Side-chain swaps in an antibody Fv modelled against phosphoribosyl-AMP cyclohydrolase

The target is phosphoribosyl-AMP cyclohydrolase from Lacticaseibacillus paracasei.

Target sequence: MITLDWEKANGLITTVVQDATTKQVLMVAYMNQESLAKTMATGETWFWSRSRKTLWHKGATSGNIQMVKTIAVDCDADTLLVTVDPAGPACHTGHISCFYRHYPEGKDLT

Starting Fv, with heavy (HC) and light (LC) chains each numbered sequentially: VH: QVQLVQSGAEVKKPGASVKVSCKAFGYTDDIFAIHWVRQAPGQGLEWVGWIVLELGYTNYAQKFQGRVTMTRDTSISTAYMELSRLRSDDTAVYYCARPEGPTSGMAIWGQGTMVTVSS VL: DIQMTQSPSSVSASVGDRVTIACRASESIYKTLNWYQQRPGKAPQLLIYAASRLASGVPSRFSGSGSGTDFTLTINSLQPEDFATYYCQQFQGRYDTFGGGTKLEIK

The predicted pose of the binder on its target:
């Protein structure tokens, strides 16, 4: 059983969310122990909102929930890869992925 | 295809304890919690709590705090719910349930375990 | 705890009818609502999740709607197998809660 390195992560594990089918990276967010437990209990992604200091249920308002398929951990146990079946766009802008702009010019990737 | 199989019916006296088991068969990637839900005869569904098997983290409904204990044995893919200081209004069918992708919610349910508490 | 109120507690209907069942949350749960069907003597079965999304294998005559505090389950063109008890369930709060149930009976 792998133990997450909560101490190195200061209680917030970086979480990469990937489409289980297309393998597209959809977004990056953060989980504490409570939001990870809620994710595993419900089968939908829950994050910790650093700005609001509360649990954040992804897609709760829009209906664009992310149904969990697998959870993987990186080699030093401070980052999660959560594969999901997304019910809709991951980005509040309506884009499938939050990673839709070129750096540094800001032009849309598509 | 994941299947949840529960232990058999129990008859208990008031003040005793009961321990119900819920064994998972099929795909054994246990990233999801096991929920416990009960239903008294002729009544609605009542959530008791959940346990995340890999973490051992538990969450109990307030009315059961201090009387319920959820445990697991991951080596045999089994969750347990123990309810202590039983009283007659604990008579119910006790279900275990869990999420299953690609859907959410309690997609997989055990067959239920009848617990009867009578003097 | 977030309380869930279902109405009506029972409804009588005929095969082919359209039925709606209401569920109200005591505070906003957004779309964090599931519907379950329970046939007599059987375990519940997931019917709808995320307020409006059909679970696998559920016929299209079932639909769910709502967000915030007010939700409905609609069954179009009732079939004999639809006579069952229906429960809503929220999981937005720290503790999950179910509605009291709606029993759908054959008229």
């Amino acid at each position: 059983m792998i133990t997450l390195d909560w101490e190195k992560a200061n209680g917030l594990i970086t979480t990469v969310v990937q489409d289980a089918t297309t393998k597209q990276v959809l977004m990056v967010a953060y989980m504490n122990q409570e939001s990870l437990a809620k994710t595993m209990a419900t089968g939908e992604t829950w994050f910790w909102s650093r700005s609001r200091k509360t649990l954040w249920h992804k897609g709760a308002t829009s209906g664009n929930i992310q149904m969990v398929k697998t959870i993987a951990v990186d080699c030093d146990a401070d980052t999660l890869l959560v594969t999901v079946d997304p019910a809709g766009p991951a980005c509040h802008t309506g884009h499938i992925s939050c990673f839709y702009r070129h750096y540094p010019e800001g032009k849309d990737l598509t | 295809q994941v299947q949840l199989v529960q232990s058999g019916a129990e008859v208990k006296k008031p003040g005793a304890s009961v321990k119900v088991s819920c064994k998972a068969f099929g795909y054994t990637d246990d990233i999801f919690a096991i929920h416990w839900v009960r239903q008294a005869p002729g009544q609605g569904l009542e959530w008791v709590g959940w346990i995340v098997l890999e973490l051992g983290y538990t969450n109990y409904a307030q009315k059961f705090q201090g009387r319920v204990t959820m445990t697991r044995d991951t080596s045999i893919s089994t969750a347990y719910m123990e309810l202590s200081r039983l009283r007659s209004d604990d008579t119910a069918v006790y279900y275990c349930a869990r999420p299953e992708g690609p859907t959410s919610g309690m997609a997989i349910w055990g067959q239920g375990t009848m617990v009867t508490v009578s003097s | 705890d977030i309380q869930m109120t279902q109405s009506p507690s029972s409804v009588s209907a005929s095969v082919g009818d359209r039925v709606t069942i209401a569920c109200r949350a005591s505070e906003s749960i957004y779309k964090t609502l599931n519907w379950y069907q329970q046939r007599p003597g059987k375990a519940p079965q997931l019917l709808i999740y995320a307020a409006s999304r059909l679970a696998s294998g559920v016929p299209s005559r079932f639909s769910g709607s709502g967000s915030g505090t007010d939700f409905t389950l609609t069954i179009n063109s009732l079939q004999p197998e639809d006579f069952a008890t229906y429960y809503c369930q929220q999981f937005q709060g720290r503790y999950d809660t179910f509605g009291g149930g709606t029993k759908l009976e054959i008229k």

All structures and binding outcomes described here are computational predictions, and none has been measured.

(1) The first mutant combines HC A33I with HC S104Y and is expected to reduce affinity greatly. In the starting design, HC Ala33 forms a backbone hydrogen bond with target Met40 and rests against Ala41, while HC Ser104 hydrogen-bonds to target Glu44. With both side chains enlarged, no reliable complex is predicted. Crowding is plausible, though neither swap can be singled out. The starting design remains the current lead.

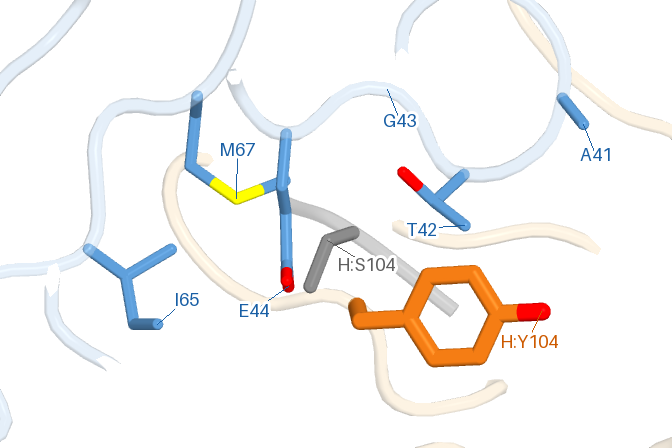
HC S104Y near target Gly43, Glu44 and Met67, with the old side chain gray, the new one orange and target residues blue. The close-ups each come from a single predicted structure, whose polar contacts are dashed; the text goes by what most predictions agree on, which may be fewer bonds.

(2) LC Q92V is expected to leave affinity about the same and is not kept. LC Gln92 only grazes target Lys38, Trp46, His57 and Ala60, and valine still brushes Lys38 and Trp46. A side chain so loosely engaged probably contributes little in either form.

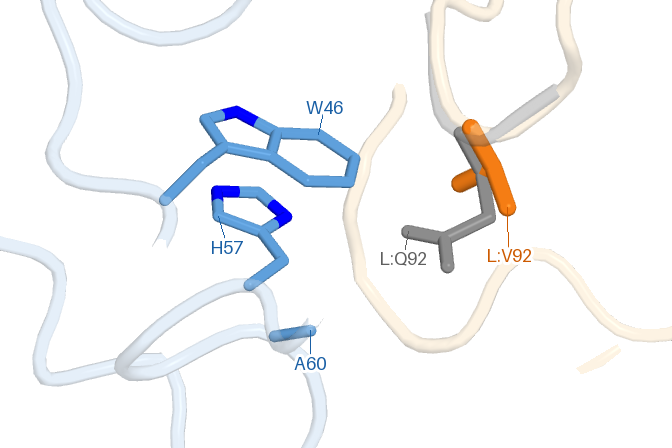
LC Q92V beside target Trp46, His57 and Ala60.

(3) A slight enhancement of affinity is expected from LC F91H, which becomes the current lead. Histidine at this CDR-L3 position keeps the backbone hydrogen bond to target Lys38 and the packing against Thr42 and Glu44. It gives up phenylalanine's contacts with target Trp46 and His57 but adds a hydrogen bond to Glu44. A polar ring may suit that carboxylate better, with the benefit perhaps offset by hydrogen bonds lost from LC Lys31 and LC Thr32.

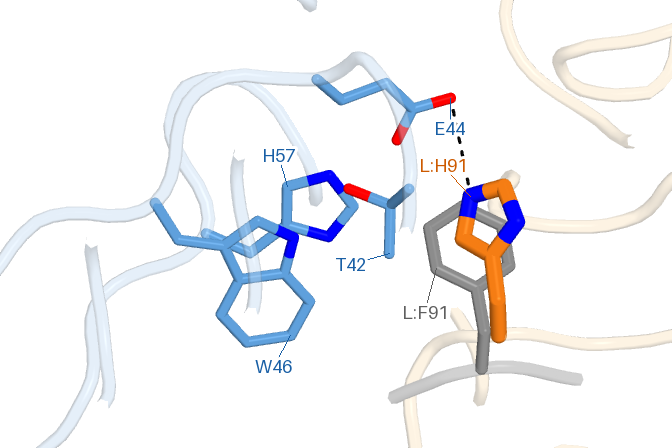
LC F91H among target Thr42, Glu44, Trp46 and His57.

(4) LC R53Y, in CDR-L2, is expected to enhance affinity and is carried forward. Arginine lies against target Met67 and Ala87, whereas tyrosine keeps Ala87, settles against Gly63 and hydrogen-bonds to its backbone. Glycine leaves the main chain accessible, which may favor a flat ring tipped with a hydroxyl. LC Lys31 also recovers its backbone bond with target Ala60.

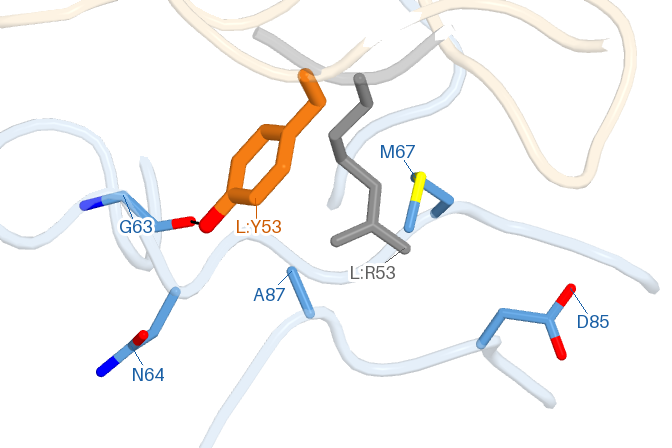
LC R53Y with target Gly63, Met67 and Ala87.

(5) Together, HC H35V, LC T32Y and LC Y53T are expected to reduce affinity sharply, so the current lead stands. Each replaced residue is hydrogen-bonded to the target: HC His35 to the Ala41 backbone, LC Thr32 to His57, and LC Tyr53 to the Gly63 backbone. The mutant cannot be placed with confidence. Disrupting those bonds is a likely cause, but each swap's share is unknown.

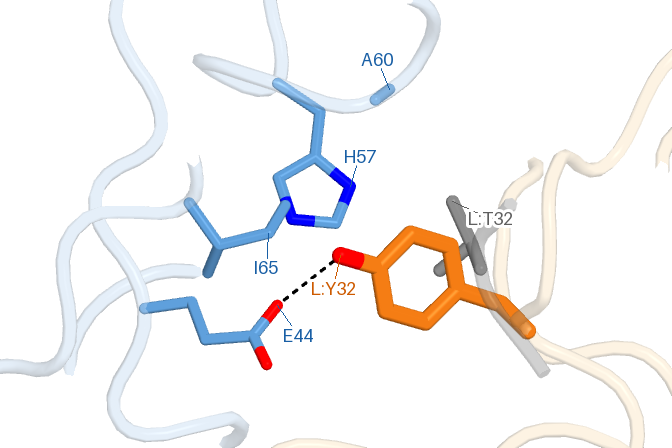
LC T32Y near target Glu44, His57, Ala60 and Ile65.

(6) No appreciable change in affinity is expected from HC L53P, and it is set aside. Leucine in this part of CDR-H2 only skims target Met1 and Met40. Proline sits more closely against Met40, but that small nonpolar contact appears to add little.

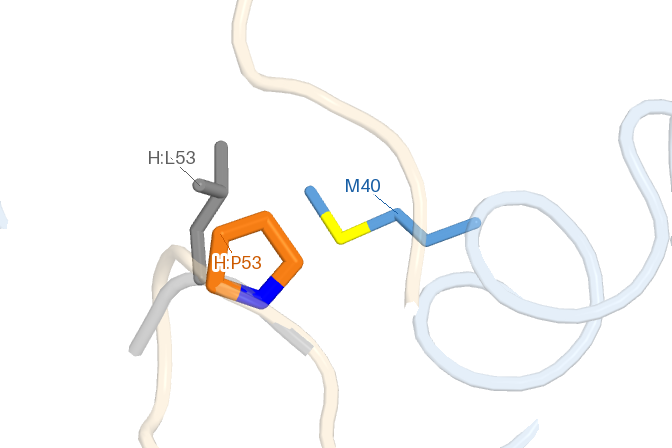
HC L53P next to target Met40.

(7) With LC H91Y, affinity is expected to hold steady, and histidine stays. Tyrosine preserves the hydrogen bonds to target Lys38 and Glu44 and adds packing against Glu44 and His57, while LC Gln92 loses a hydrogen bond to target His57. Either ring can donate to the carboxylate, which may be why they rank alike.

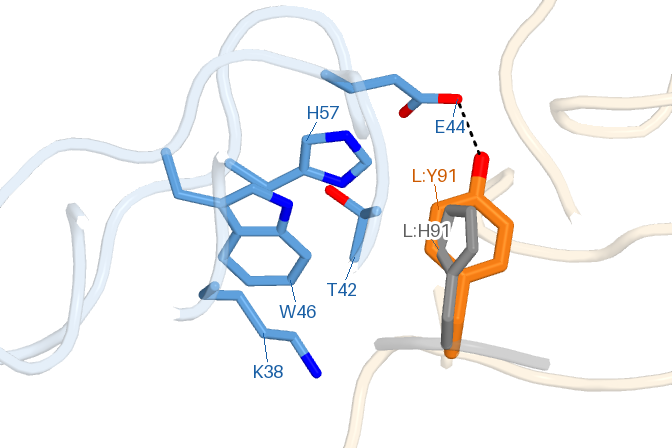
LC H91Y among target Lys38, Thr42, Glu44 and His57.

(8) The mutant carrying HC S104Y, HC G105L and LC H91Q is expected to reduce affinity severely and is dropped. The hydrogen bonds from HC Ser104 and LC His91 to target Glu44 disappear. HC Tyr104 instead makes a backbone bond with target Gly43 and reaches Val68 and Lys69, while HC Leu105 meets target Met67. HC Ile31 leaves target Thr70 and Ile71, suggesting that added bulk in CDR-H3 shifts the binder, although the swaps cannot be separated.

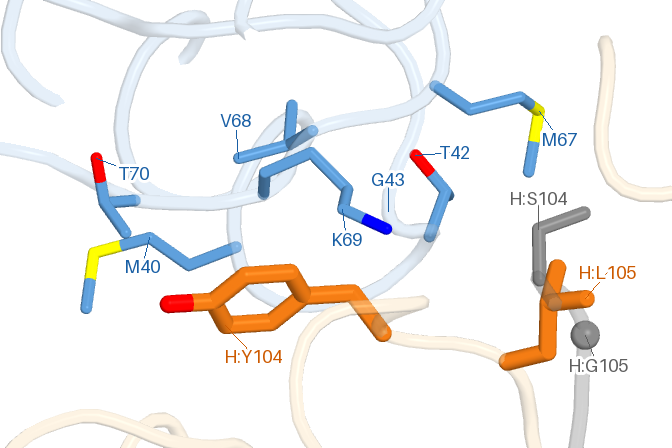
HC S104Y and HC G105L near target Gly43, Met67, Val68 and Lys69, with the old binder laid onto the new pose.

(9) LC K31Q is expected to reduce affinity, so lysine is retained. LC Lys31 pairs its backbone with that of target Ala60 and leans on Ser62, whereas glutamine bonds to the backbone of target Thr61. LC Tyr53 also loses its bond to target Gly63, and LC Tyr49 and LC Ala50 lose target Met67 and Ile65, respectively. The cost may come from this wider loosening of the light chain.

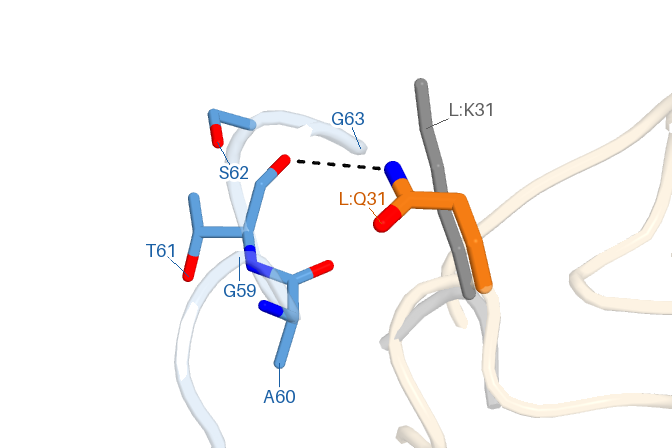
LC K31Q along target Gly59 to Gly63.

(10) A large reduction in affinity is expected from HC A33W alone, which is rejected. Alanine sits against target Ala41, close enough for its backbone to bond with Met40, and tryptophan yields no dependable binding mode. Such a close approach probably leaves no room for an indole, a reading consistent with the isoleucine-bearing first mutant.

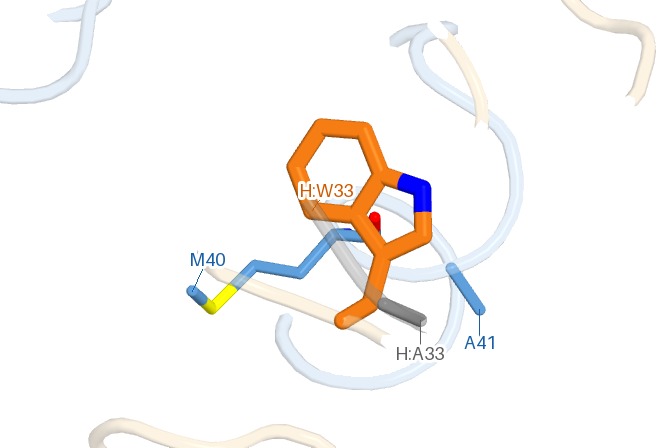
HC A33W beside target Met40 and Ala41.

(11) HC P99F, in CDR-H3, is expected to reduce affinity and is not adopted. Proline covers target Thr42 and Gly43, but phenylalanine retains only Thr42. CDR-H1 contacts also change, as HC Ile31 loses target Thr70 and Ile71 and HC Phe32 trades target Gly43 for Met40 and Ile71. The larger ring may be displacing the neighboring loop.

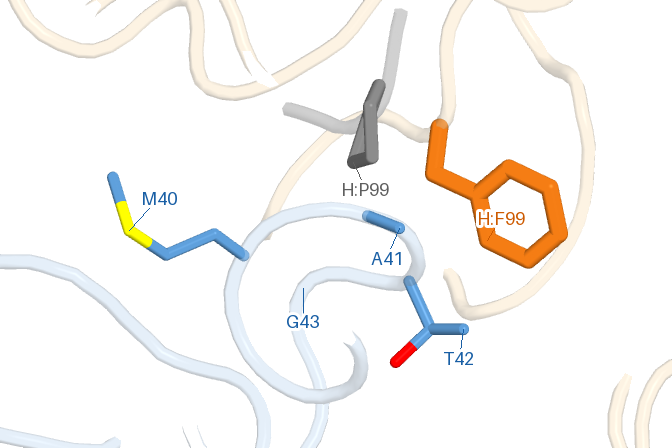
HC P99F with target Met40 to Gly43.

(12) Combining HC I31W, HC F32W and LC Y30S is expected to reduce affinity, leaving the current lead in place. HC Trp31 finds no lasting partner where isoleucine meets target Thr70 and Ile71, although HC Trp32 reaches target Met40, Val68 and Ile71. LC Ser30 gains hydrogen bonds to the target backbone at Gly59, Ala60 and Gly63. However, the backbone bonds of HC Ala33 and LC Lys31 are lost, which may outweigh these gains.

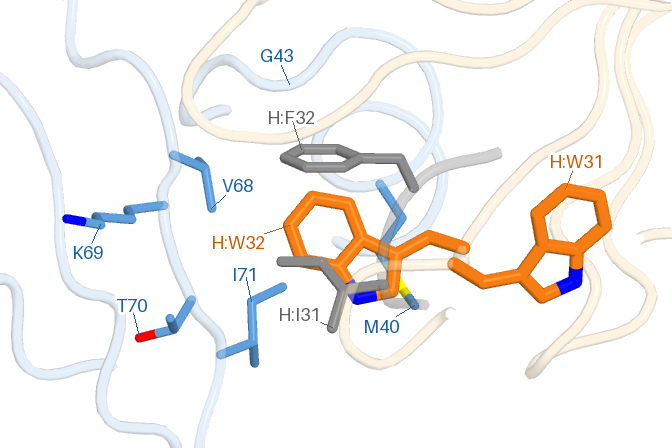
HC I31W and HC F32W near target Met40, Val68, Thr70 and Ile71.

(13) HC I31F, HC S104N and LC Y30E are jointly expected to reduce affinity by a wide margin, and none is kept. The original residues engage separate target patches: HC Ile31 at Thr70 and Ile71, HC Ser104 at Glu44, and LC Tyr30 at Ala60 and Thr61. The mutant's placement is too uncertain for contacts to explain the loss.

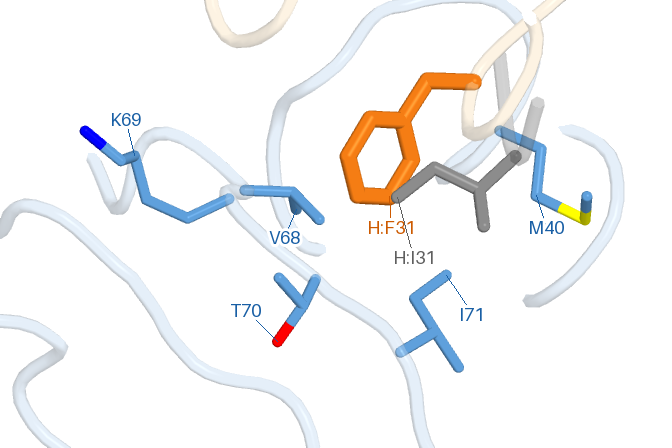
HC I31F near target Met40 and Val68 to Ile71.

(14) HC G101V, HC S104P and LC H91P are jointly expected to enhance affinity slightly, and all enter the current lead. HC Val101 rests on target Lys69, which glycine scarcely reaches. HC Pro104 exchanges serine's hydrogen bond for packing across target Gly43, Glu44 and Met67. LC Pro91 keeps only the backbone bond to target Lys38. Hydrogen bonding to target Glu44 thus seems dispensable, perhaps because compact packing and stiffer loops compensate, but no single swap can be credited.

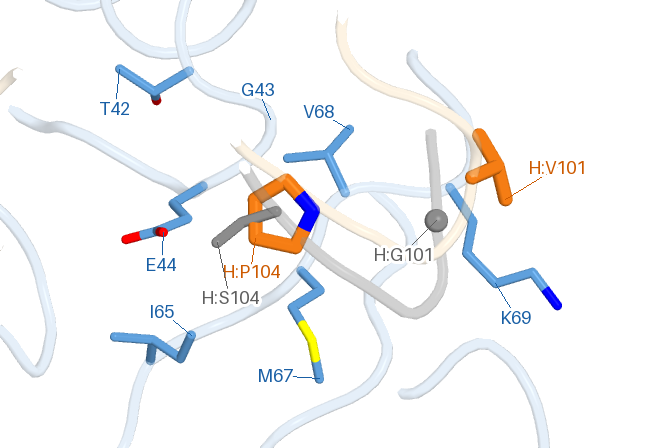
HC G101V and HC S104P with target Gly43, Glu44, Met67 and Lys69.

(15) Pairing LC K31S with LC Y53V is expected to reduce affinity greatly, and the pair is discarded. In the current lead, LC Lys31 bonds to target Ala60 and lies along Thr61 and Ser62, while LC Tyr53 bonds to target Gly63 and touches Ile65. Neither shorter replacement maintains contact. HC Ile31 and HC Phe32 lose packing too, suggesting that this light-chain patch helps orient the whole Fv.

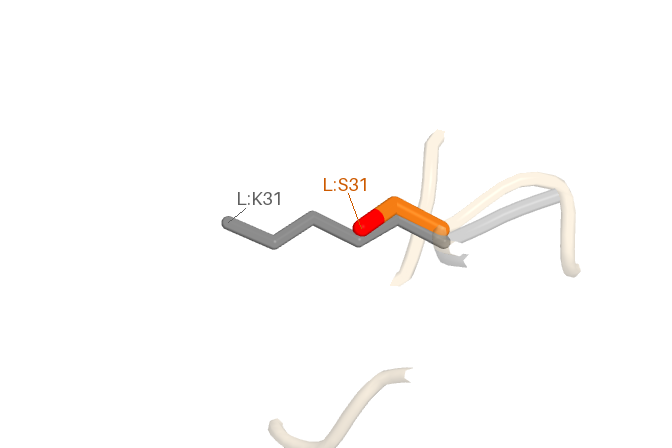
LC K31S, with the old binder laid onto the new pose and no target residue near enough to draw.

(16) For HC P104Q, a steep reduction in affinity is expected, and proline stays. Its ring fits against target Gly43, Glu44 and Met67, whereas glutamine gives no trustworthy complex. Since serine is also accommodated, and tyrosine and asparagine appear only in much poorer mutants, limited space is a likelier explanation than a strict need for proline.

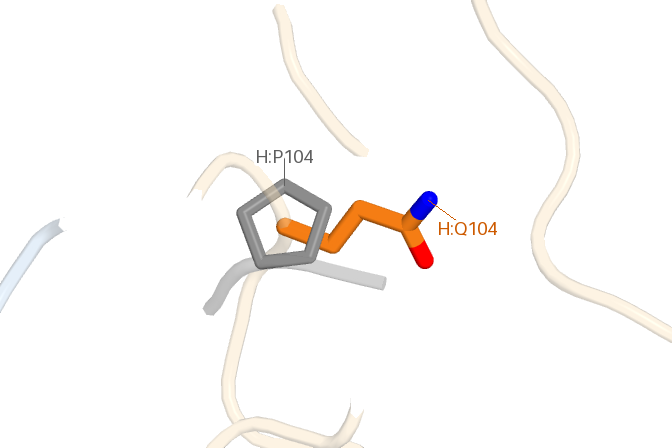
HC P104Q, with the old binder laid onto the new pose and no target residue near enough to draw.

(17) HC D29S with HC P102K is expected to enhance affinity slightly, and this mutant becomes the current lead. HC Asp29 has only marginal contact with target Lys69, and serine has no steady partner. HC Lys102 replaces a loosely engaged proline, forming a backbone bond with target Val68 and packing against Lys69 and Asp85. Its positive charge may suit the aspartate while being repelled by the target lysine. Neither swap is tested alone.

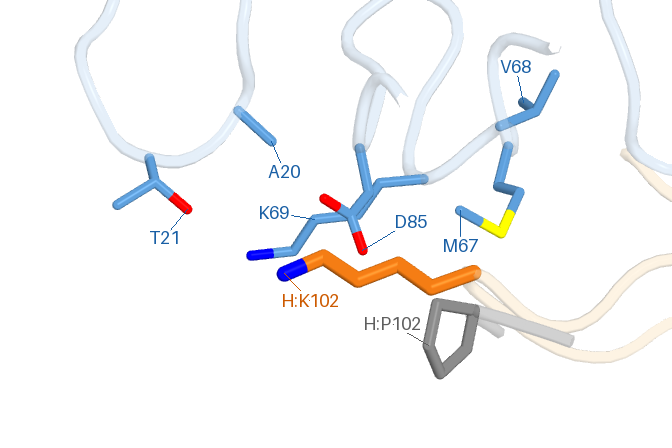
HC P102K among target Met67, Val68, Lys69 and Asp85.

(18) HC W50I is expected to leave affinity essentially unchanged and is not taken up. Tryptophan lies against the target helix at Ala37 and Ala41, while isoleucine only grazes Ala41. New contacts from HC Val52, HC Leu53 and HC Glu54 may compensate. HC Lys102 loses both its bond to target Val68 and its proximity to the like-charged Lys69, changes that could cancel.

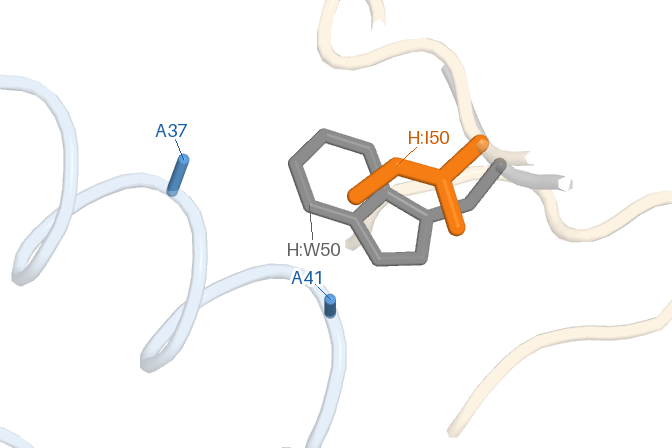
HC W50I beside target Ala37 and Ala41.

The best design overall is mutant 17, which is expected to enhance affinity greatly over the start. It carries HC D29S, G101V, P102K and S104P, together with LC R53Y and F91P.

Final sequence: VH: QVQLVQSGAEVKKPGASVKVSCKAFGYTSDIFAIHWVRQAPGQGLEWVGWIVLELGYTNYAQKFQGRVTMTRDTSISTAYMELSRLRSDDTAVYYCARPEVKTPGMAIWGQGTMVTVSS VL: DIQMTQSPSSVSASVGDRVTIACRASESIYKTLNWYQQRPGKAPQLLIYAASYLASGVPSRFSGSGSGTDFTLTINSLQPEDFATYYCQQPQGRYDTFGGGTKLEIK

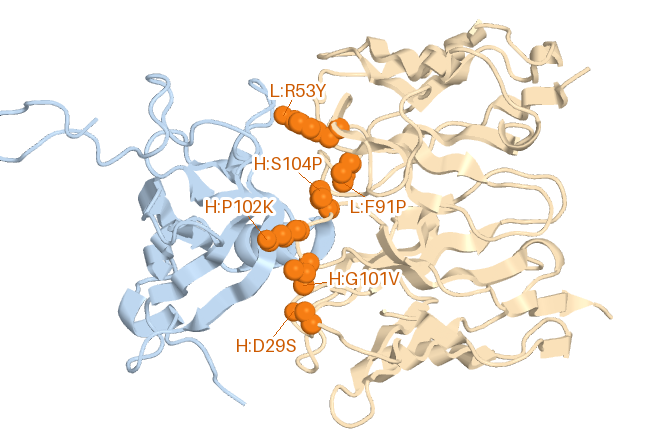
The final complex, with the target pale blue, the binder pale orange and side chains that differ from the start as orange spheres.

The predictions favor a binder that lies close along the target's main chain. In the confidently modelled final complex, HC Ala33, His35 and Gly105 hydrogen-bond to the backbone of target Met40, Ala41 and Thr42, respectively. Compact residues suit this region, notably alanine at HC 33 and proline at HC 99 and HC 104. Beside them, the hydrophobic HC Ile31 and Phe32 cover target Val68, Thr70 and Ile71, and HC Val101 and Lys102 lie against target Lys69.

On the light chain, the predictions favor lysine at LC 31 and tyrosine at LC 53, which hold the target loop from Ala60 to Gly63. That tyrosine gives the clearest predicted gain of any single swap. LC 91 is more permissive, keeping its backbone bond to target Lys38 with varied side chains, and LC 92, HC 50 and HC 53 tolerate the swaps tried. The changes to avoid are added bulk at HC 33, HC 99 or HC 104 and swaps that loosen the light chain's hold on that loop, since new contacts elsewhere are not predicted to repay those losses.